# Minibinder design against an Archangium STAS/SEC14 domain-containing protein

The target is a STAS/SEC14 domain-containing protein from Archangium, and the sequence used may cover just one domain.

Target sequence: MDVDKQHALIDLVLDGLIRQEEMRKLAEEFKSIIRKLSGRSIKVKADMRTLRASSPEVAEMLGEVQRYAVQHGVMRMAELVNSPLVALQLNRLERESGAAKIVRRFGDDQTALHWLLHGERASLSA

Starting binder, 79 residues: SLEEEEREKRQEEMDEELEVEIDELDAEYHQELRDFLQEEEENGELSEEEVEEQIEEINDRYLERFDRIFADVEAKYSQ

Predicted structure:
């Protein structure tokens, strides 16, 4: 997990089949970073292109992390997703957590980063 | 210890089985969704609402199958 403090940007990668212990550690680190960025317009880039769909228990933990993000000032979340099954699972979680309103999906890092930093109005002015 | 090594080996075997089953299900879902949407584009007689309902039915079936994969594989390796 990487942090660009200048832009209040959190850059994380989720890979493979994630275990409960791994998800617990990720959640603790993510929440800690969110607290350090309190008061900022926080942006998240989540690279999930190599992620496999998660167990019900891990998915529930991810949904709690999404809810925490929404409640604590994350304004934009860009997701990079290849697996249709992962996308299906995420759609359900984001609907339940309230994150759907701040999430957008992208096929590559550069378009995701551009949207995170500039929003939709900036991209139209190009 | 040997006990820790055997536990790690069973966990790895379970992971490998899950990965295969998940990858197969993912490919199957992708293909079924593509086939449905292509058929509707070529020969569609369904309203937008009916298309949405069919997609939700497909989605529900695959989510249920996904949950069953985890339940079945975990039960196999927990005993």
């Amino acid at each position: 997990m990487d942090v660009d403090k200048q832009h209040a940007l959190i850059d994380l990668v989720l890979d493979g089949l994630i275990r409960q212990e791994e998800m617990r550690k990720l959640a603790e680190e993510f929440k800690s970073i969110i607290r350090k960025l309190s008061g900022r317009s926080i942006k998240v880039k989540a690279d999930m292109r190599t992620l496999r769909a998660s167990s019900p228990e891990v998915a529930e933990m991810l949904g709690e992390v999404q809810r925490y993000a929404v409640q604590h000032g994350v304004m934009r979340m860009a997701e990079l997703v290849n697996s249709p099954l992962v996308a299906l699972q995420l759609n359900r979680l984001e609907r339940e957590s309230g994150a759907a309103k701040i999430v957008r999906r992208f096929g590559d890092d550069q378009t995701a980063l551009h949207w995170l930093l500039h929003g939709e109005r900036a991209s139209l002015s190009a | 210890s040997l006990e820790e090594e055997e536990r790690e080996k069973r966990q790895e075997e379970m992971d490998e089985e899950l990965e295969v089953e998940i990858d197969e299900l993912d490919a199957e879902y992708h293909q079924e969704l593509r086939d449905f949407l292509q058929e509707e584009e070529e020969n569609g007689e369904l309203s937008e609402e009916e298309v949405e309902e069919q997609i939700e039915e497909i989605n529900d079936r695959y989510l249920e199958r996904f949950d069953r994969i985890f339940a079945d594989v975990e039960a196999k390796y927990s005993q």

The site includes target loop residues L17, R19, R52 to S55 and S83, and helical residues P56, E57, P84, L85, L88, Q89 and R92. The binder faces it with two helices. Nothing here is measured: all structures and binding effects are computational predictions. Each round changes the baseline, meaning the best binder so far.

## Helix 1 and the target's arginine-bearing loops

Round 1 makes E19D, D23Q and Y29I in helix 1, and predicted affinity for the target drops sharply. In the baseline, binder E19 and D23 form salt bridges with target R52, while Y29 rests on target P84, L85 and L88. The variant has no reliable pose. Shortening one acid, neutralizing the other and removing the ring could each contribute.

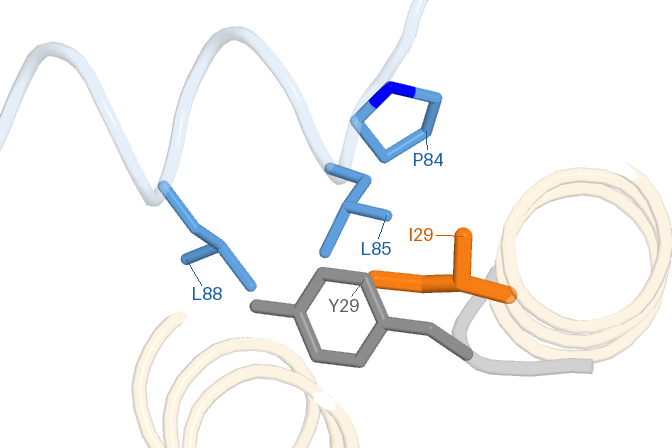
Y29I beside target P84, L85 and L88, with the old side chain gray, the new one orange and target residues blue. The close-ups each come from a single predicted structure, whose polar contacts are dashed; some don't hold up in repeat predictions, and the text doesn't count them.

Round 2 pairs E19R with Y29K, which is expected to weaken the complex greatly. Again the binder cannot be placed with confidence. E19R puts a positive charge where an acid paired with target R52, and Y29K brings a charge to a nonpolar patch. Either is a plausible cause.

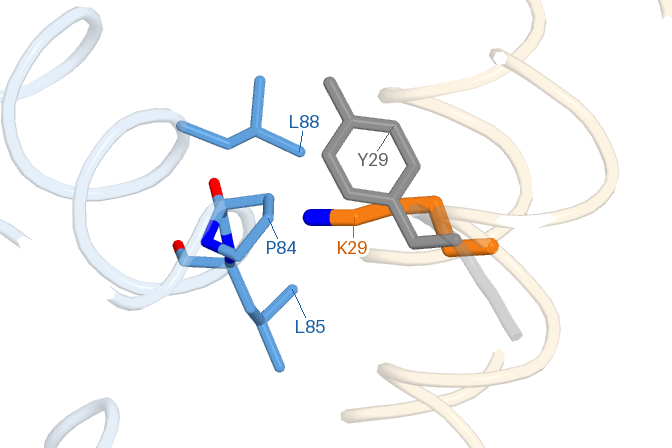
Y29K near target P84, L85 and L88, with the variant laid onto the earlier design's pose.

Round 3 introduces E4P and D15F in helix 1, and the predicted effect on binding is favorable. Position 4 has no stable target contact before or after. F15 gives up the aspartate's salt bridge to target R19 but lies against both L17 and R19, whose long side chain offers surface to a ring. Binder E12 takes over the salt bridge and I22 reaches target L17, while D26 loses some packing on target S83. The contacts point to D15F, though it is not tested alone. Both changes enter the baseline.

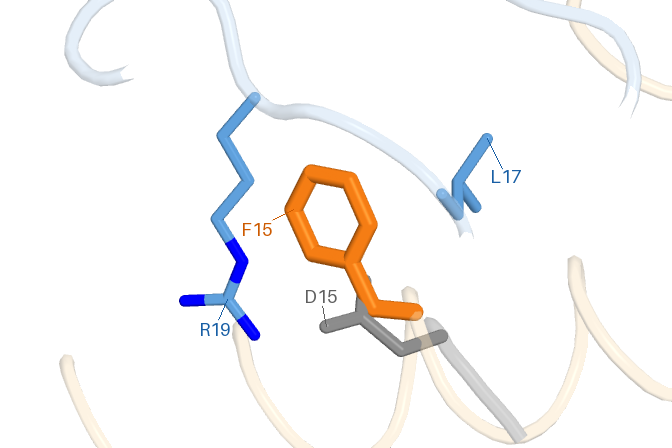
D15F beside target L17 and R19.

Round 4 tests I22E, and the variant looks like neither a better nor a worse predicted binder than the baseline. The helix 1 glutamate leaves target L17, forms a salt bridge with R52, and hydrogen bonds to S83 and the A53 backbone. Meanwhile, binder E12 and E19 lose their salt bridges, and E19 no longer touches target L17. Gains and losses seem to cancel, and I22 stays.

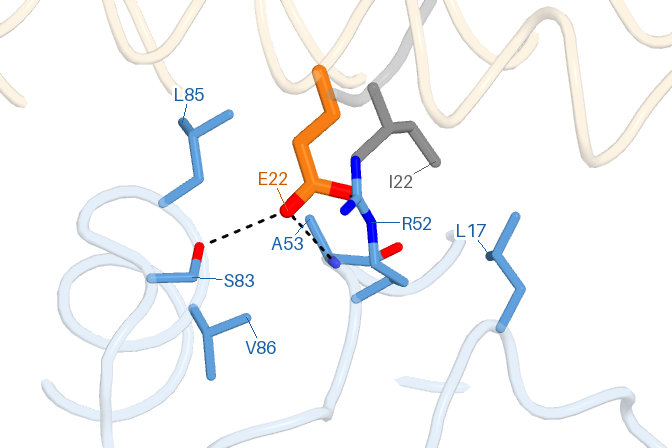
I22E among target L17, R52, A53, S83, L85 and V86.

## Binder positions 26, 15 and 70

Round 5 tries D26P, which in this model appears to leave the binder far worse at binding. Binder D26 hydrogen bonds to target S83 and the L85 backbone, and also packs against L85. The proline variant yields no dependable pose. Proline cannot make those side-chain hydrogen bonds and tends to distort a helix, so both effects may be at work.

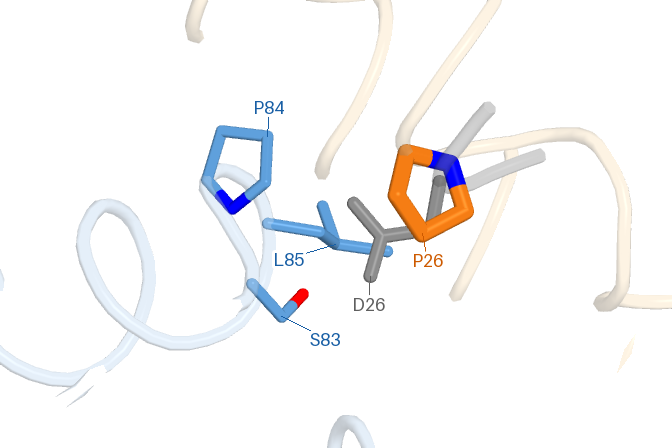
D26P beside target S83, P84 and L85.

Round 6 puts F15Y and D26N in place, and the binder is predicted to bind less well. Y15 still covers target L17 and R19, and N26 keeps both hydrogen bonds, so the contacts do not explain the decline. A neutral amide may accept those bonds less strongly than a carboxylate, but the two changes are not separated here.

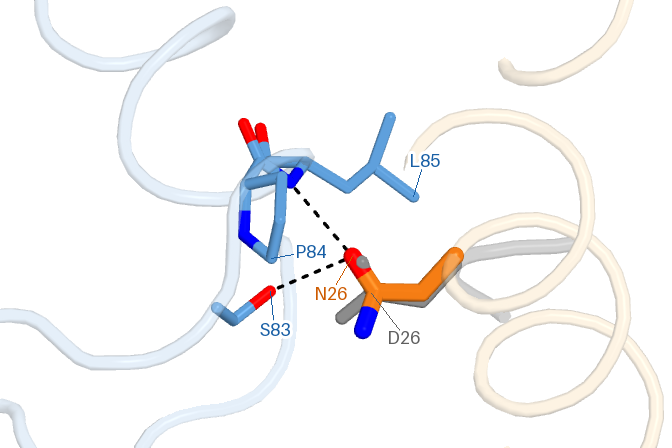
D26N beside target S83, P84 and L85.

Round 7 combines F15W, Y29D and L63V, and computed affinity falls steeply. No trustworthy pose emerges. The changes enlarge the ring over target L17 and R19, replace the ring on P84, L85 and L88 with a small acid, and shorten a helix 2 contact with L88. Every variant that replaces binder Y29 has fared this badly, which suggests the ring matters, although it is never changed alone.

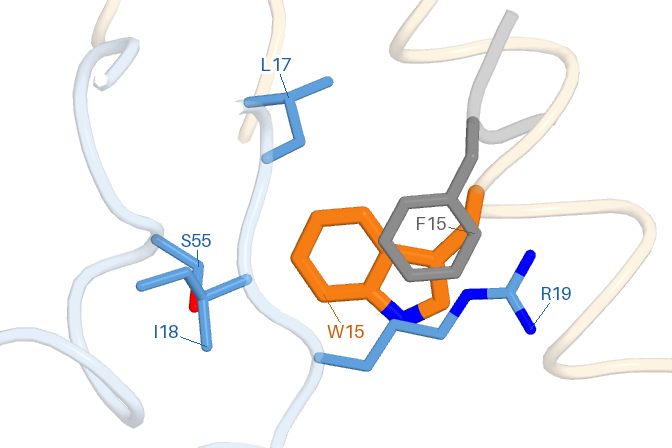
F15W near target L17, I18, R19 and S55.

Round 8 makes the single change F70Q, which is expected to weaken the complex severely. Binder F70, on helix 2, spans target L17, S54, S55 and P56, and with glutamine the pose becomes uncertain. A broad, flat ring probably covers this surface in a way that a narrower, flexible side chain cannot.

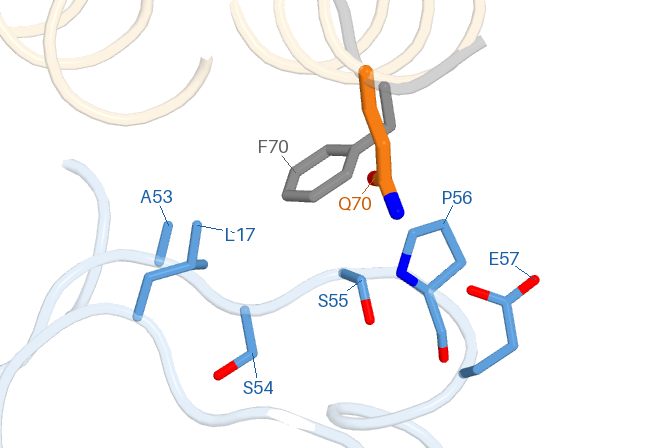
F70Q near target L17 and A53 to E57, with the variant laid onto the earlier design's pose.

Round 9 applies E12K and F15H, and the modelled effect on binding is detrimental. Binder E12 had a salt bridge with target R19, whereas K12 makes no lasting contact. H15 stays against target L17 and R19 and adds a hydrogen bond to R19. That bond apparently fails to offset the lost charge pair, the smaller and more polar ring, or both.

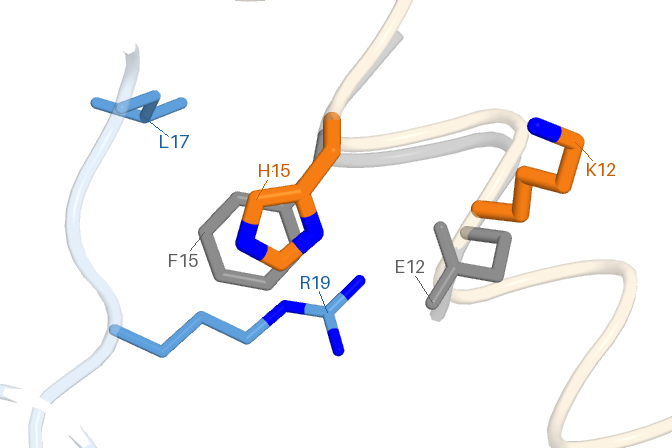
F15H and E12K beside target L17 and R19.

## Around the target's L85, L88 and R92

Round 10 tests L63E in helix 2, and the variant looks like a better predicted binder than the baseline. The leucine touched only target L88. Glutamate keeps that contact, lies along target R92 and forms a salt bridge with it. Its carbon stem seems to serve the leucine while its charged tip serves the arginine. L63E is carried forward.

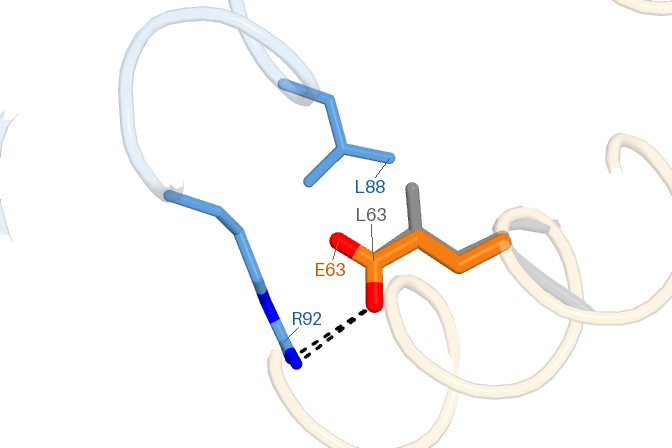
L63E beside target L88 and R92.

Round 11 brings I22V and E63D, which in this model appear to leave the binder much worse at binding. Both shorten a side chain by one carbon. V22 loses target L17 and only grazes R52, A53 and L85. D63 keeps the salt bridge to target R92 but no longer reaches L88. Lost nonpolar contact is a likely cause, with each change's share unknown.

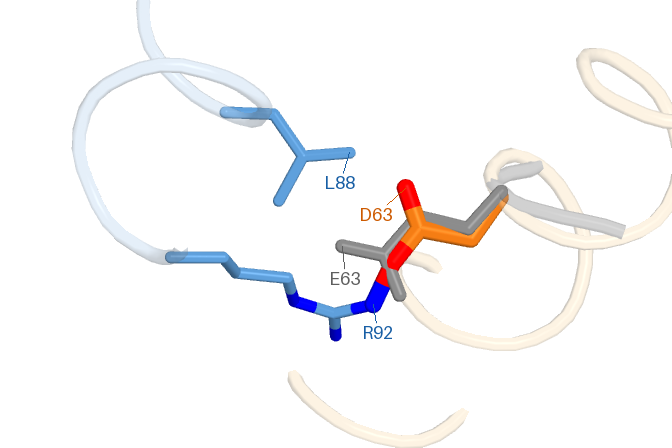
E63D beside target L88 and R92.

Round 12 puts in E19D, E56L and D67E, and the binder is predicted to bind far more weakly. D19 retains the salt bridge to target R52 but loses the glutamate's packing against L17 and R52. Binder E56 had paired with target R92, and leucine there makes no stable contact. Position 67 only brushes target P56 in either form. The first two changes are the likelier causes, and renewed packing of binder D26 on target S83 does not compensate.

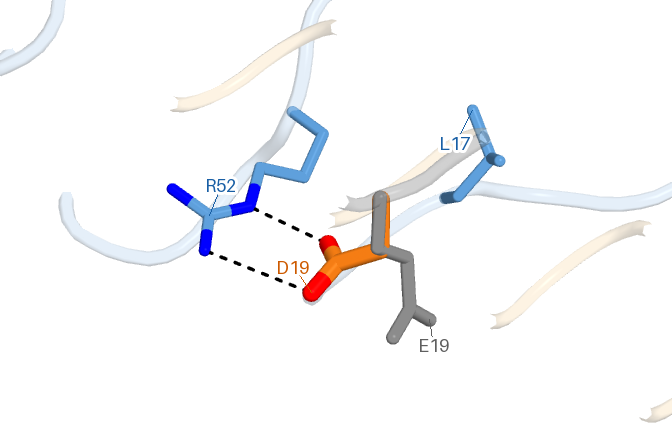
E19D beside target L17 and R52.

Round 13 combines F15Y, E64A and F66L, and predicted affinity increases. Y15 keeps the contacts with target L17 and R19, and position 64 has no consistent target contact either way. On helix 2, L66 holds target A53 and L85 and trades S54 for Q89, while binder L25 gains contact with target L85. Leucine may let the helices settle more closely around L85, and alanine may stabilize helix 2, but no change is isolated. All three join the baseline. Tyrosine's acceptance at 15 also makes D26N the stronger suspect in round 6.

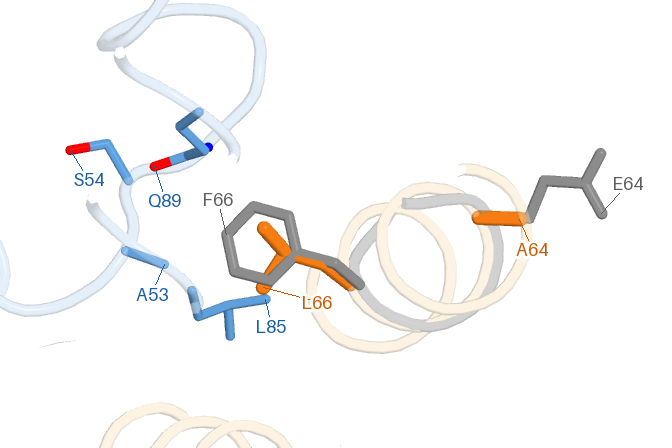
F66L and E64A, with target A53, S54, L85 and Q89.

## Contacts along both binder helices

Round 14 makes D23Y, N59L and F70L, together expected to weaken the complex substantially. The variant has no credible pose. It removes an acid paired with target R52, alters a contact with L88 and takes the ring off L17 and S54 to P56. Given round 8, F70L is a reasonable suspect, though the others may contribute.

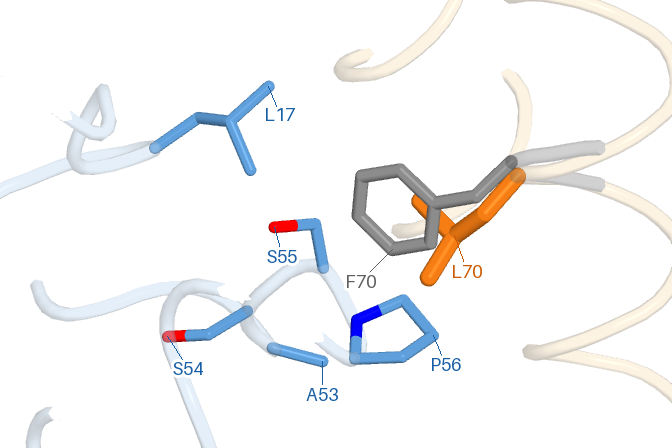
F70L near target L17, A53, S54, S55 and P56.

Round 15 introduces Y15W, E19Q and H30F, and the predicted effect on binding is neutral. W15 still lies on target L17 and R19, and F30 touches target P84 as histidine did. Q19 preserves the packing on target L17 and R52, with a hydrogen bond replacing the salt bridge. Length may therefore matter more than a negative charge at binder position 19, unless the changes offset one another. Tryptophan at 15 also seems unlikely to explain round 7 by itself. The baseline is unchanged.

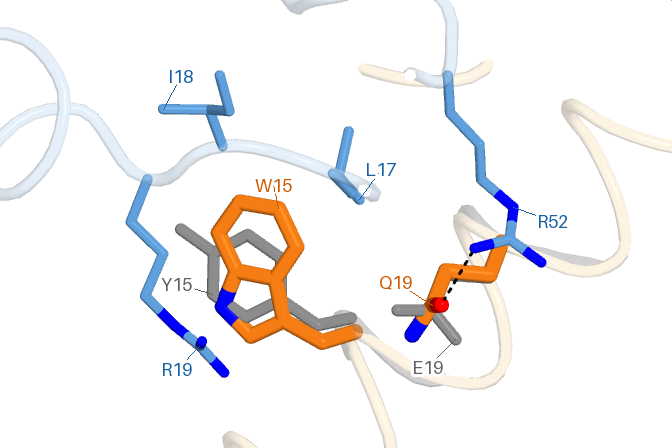
E19Q and Y15W, with target L17, I18, R19 and R52.

Round 16 tests E12Q, N59H and F70L, and the variant looks like a far worse predicted binder than the baseline. Its placement is unresolved. The acid paired with target R19 is gone, a ring replaces the asparagine beside target L88, and binder F70 is again lost. The shared F70L suggests that leucine cannot stand in for that ring, although positions 59 and 70 change together both times.

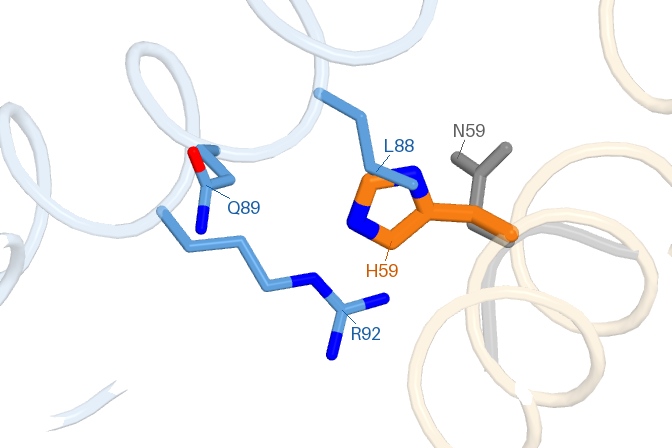
N59H near target L88, Q89 and R92, with the variant laid onto the earlier design's pose.

Round 17 tries N59D, which in this model appears to leave the binder no better or worse at binding. The similarly sized aspartate still touches target L88 and gains no salt bridge, while binder E63 loses its L88 contact. N59 stays.

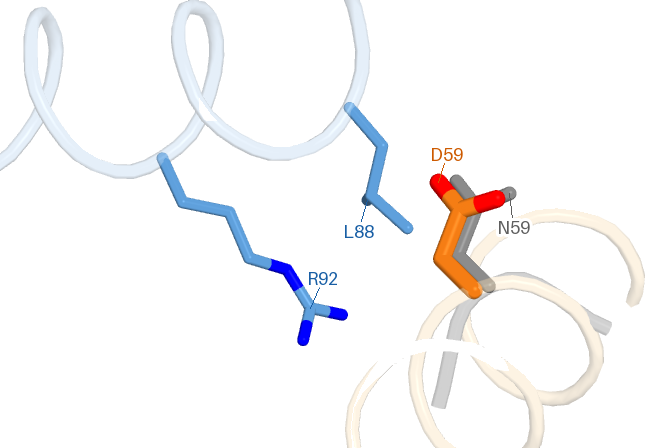
N59D beside target L88 and R92.

## The whole interface

The best design comes from round 13 and differs from the start by E4P, D15Y, L63E, E64A and F66L. It is predicted to bind far better than the starting design, with a confidently modelled interface.

Final binder: SLEPEEREKRQEEMYEELEVEIDELDAEYHQELRDFLQEEEENGELSEEEVEEQIEEINDRYEARLDRIFADVEAKYSQ

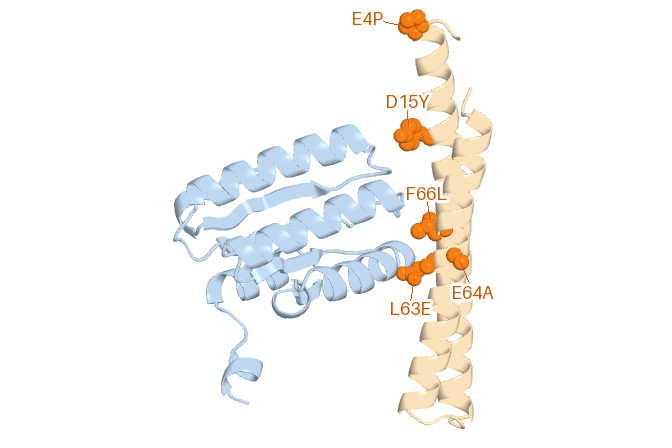
The whole final complex, with the target pale blue, the binder pale orange and side chains that differ from the start as orange spheres.

The predictions favor nonpolar cover for the target's exposed leucines and prolines. That means phenylalanine at binder position 70 over target L17 and S54 to P56, tyrosine at 29 over P84, L85 and L88, and a large aromatic at 15 against L17 and R19. Binder L18 and I22 add cover on target L17, as L25 and L66 do on L85. Aspartate is favored at 26, bonding to target S83 and the L85 backbone.

The predictions also favor acids facing the target's arginines: binder E12 for R19, E19 and D23 for R52, and E56, D60 and E63 for R92. Glutamate suits 19 and 63, where it can also reach a leucine, though glutamine appears tolerated at 19. Binder E74 sits near the like-charged target E57, and changing it is untested.

The clearest changes to avoid are proline at 26 and loss of the ring at 70. On the weaker evidence of combined changes, the predictions also disfavor replacing Y29, shortening 19, 22 or 63, and placing positive charges opposite the target's arginines.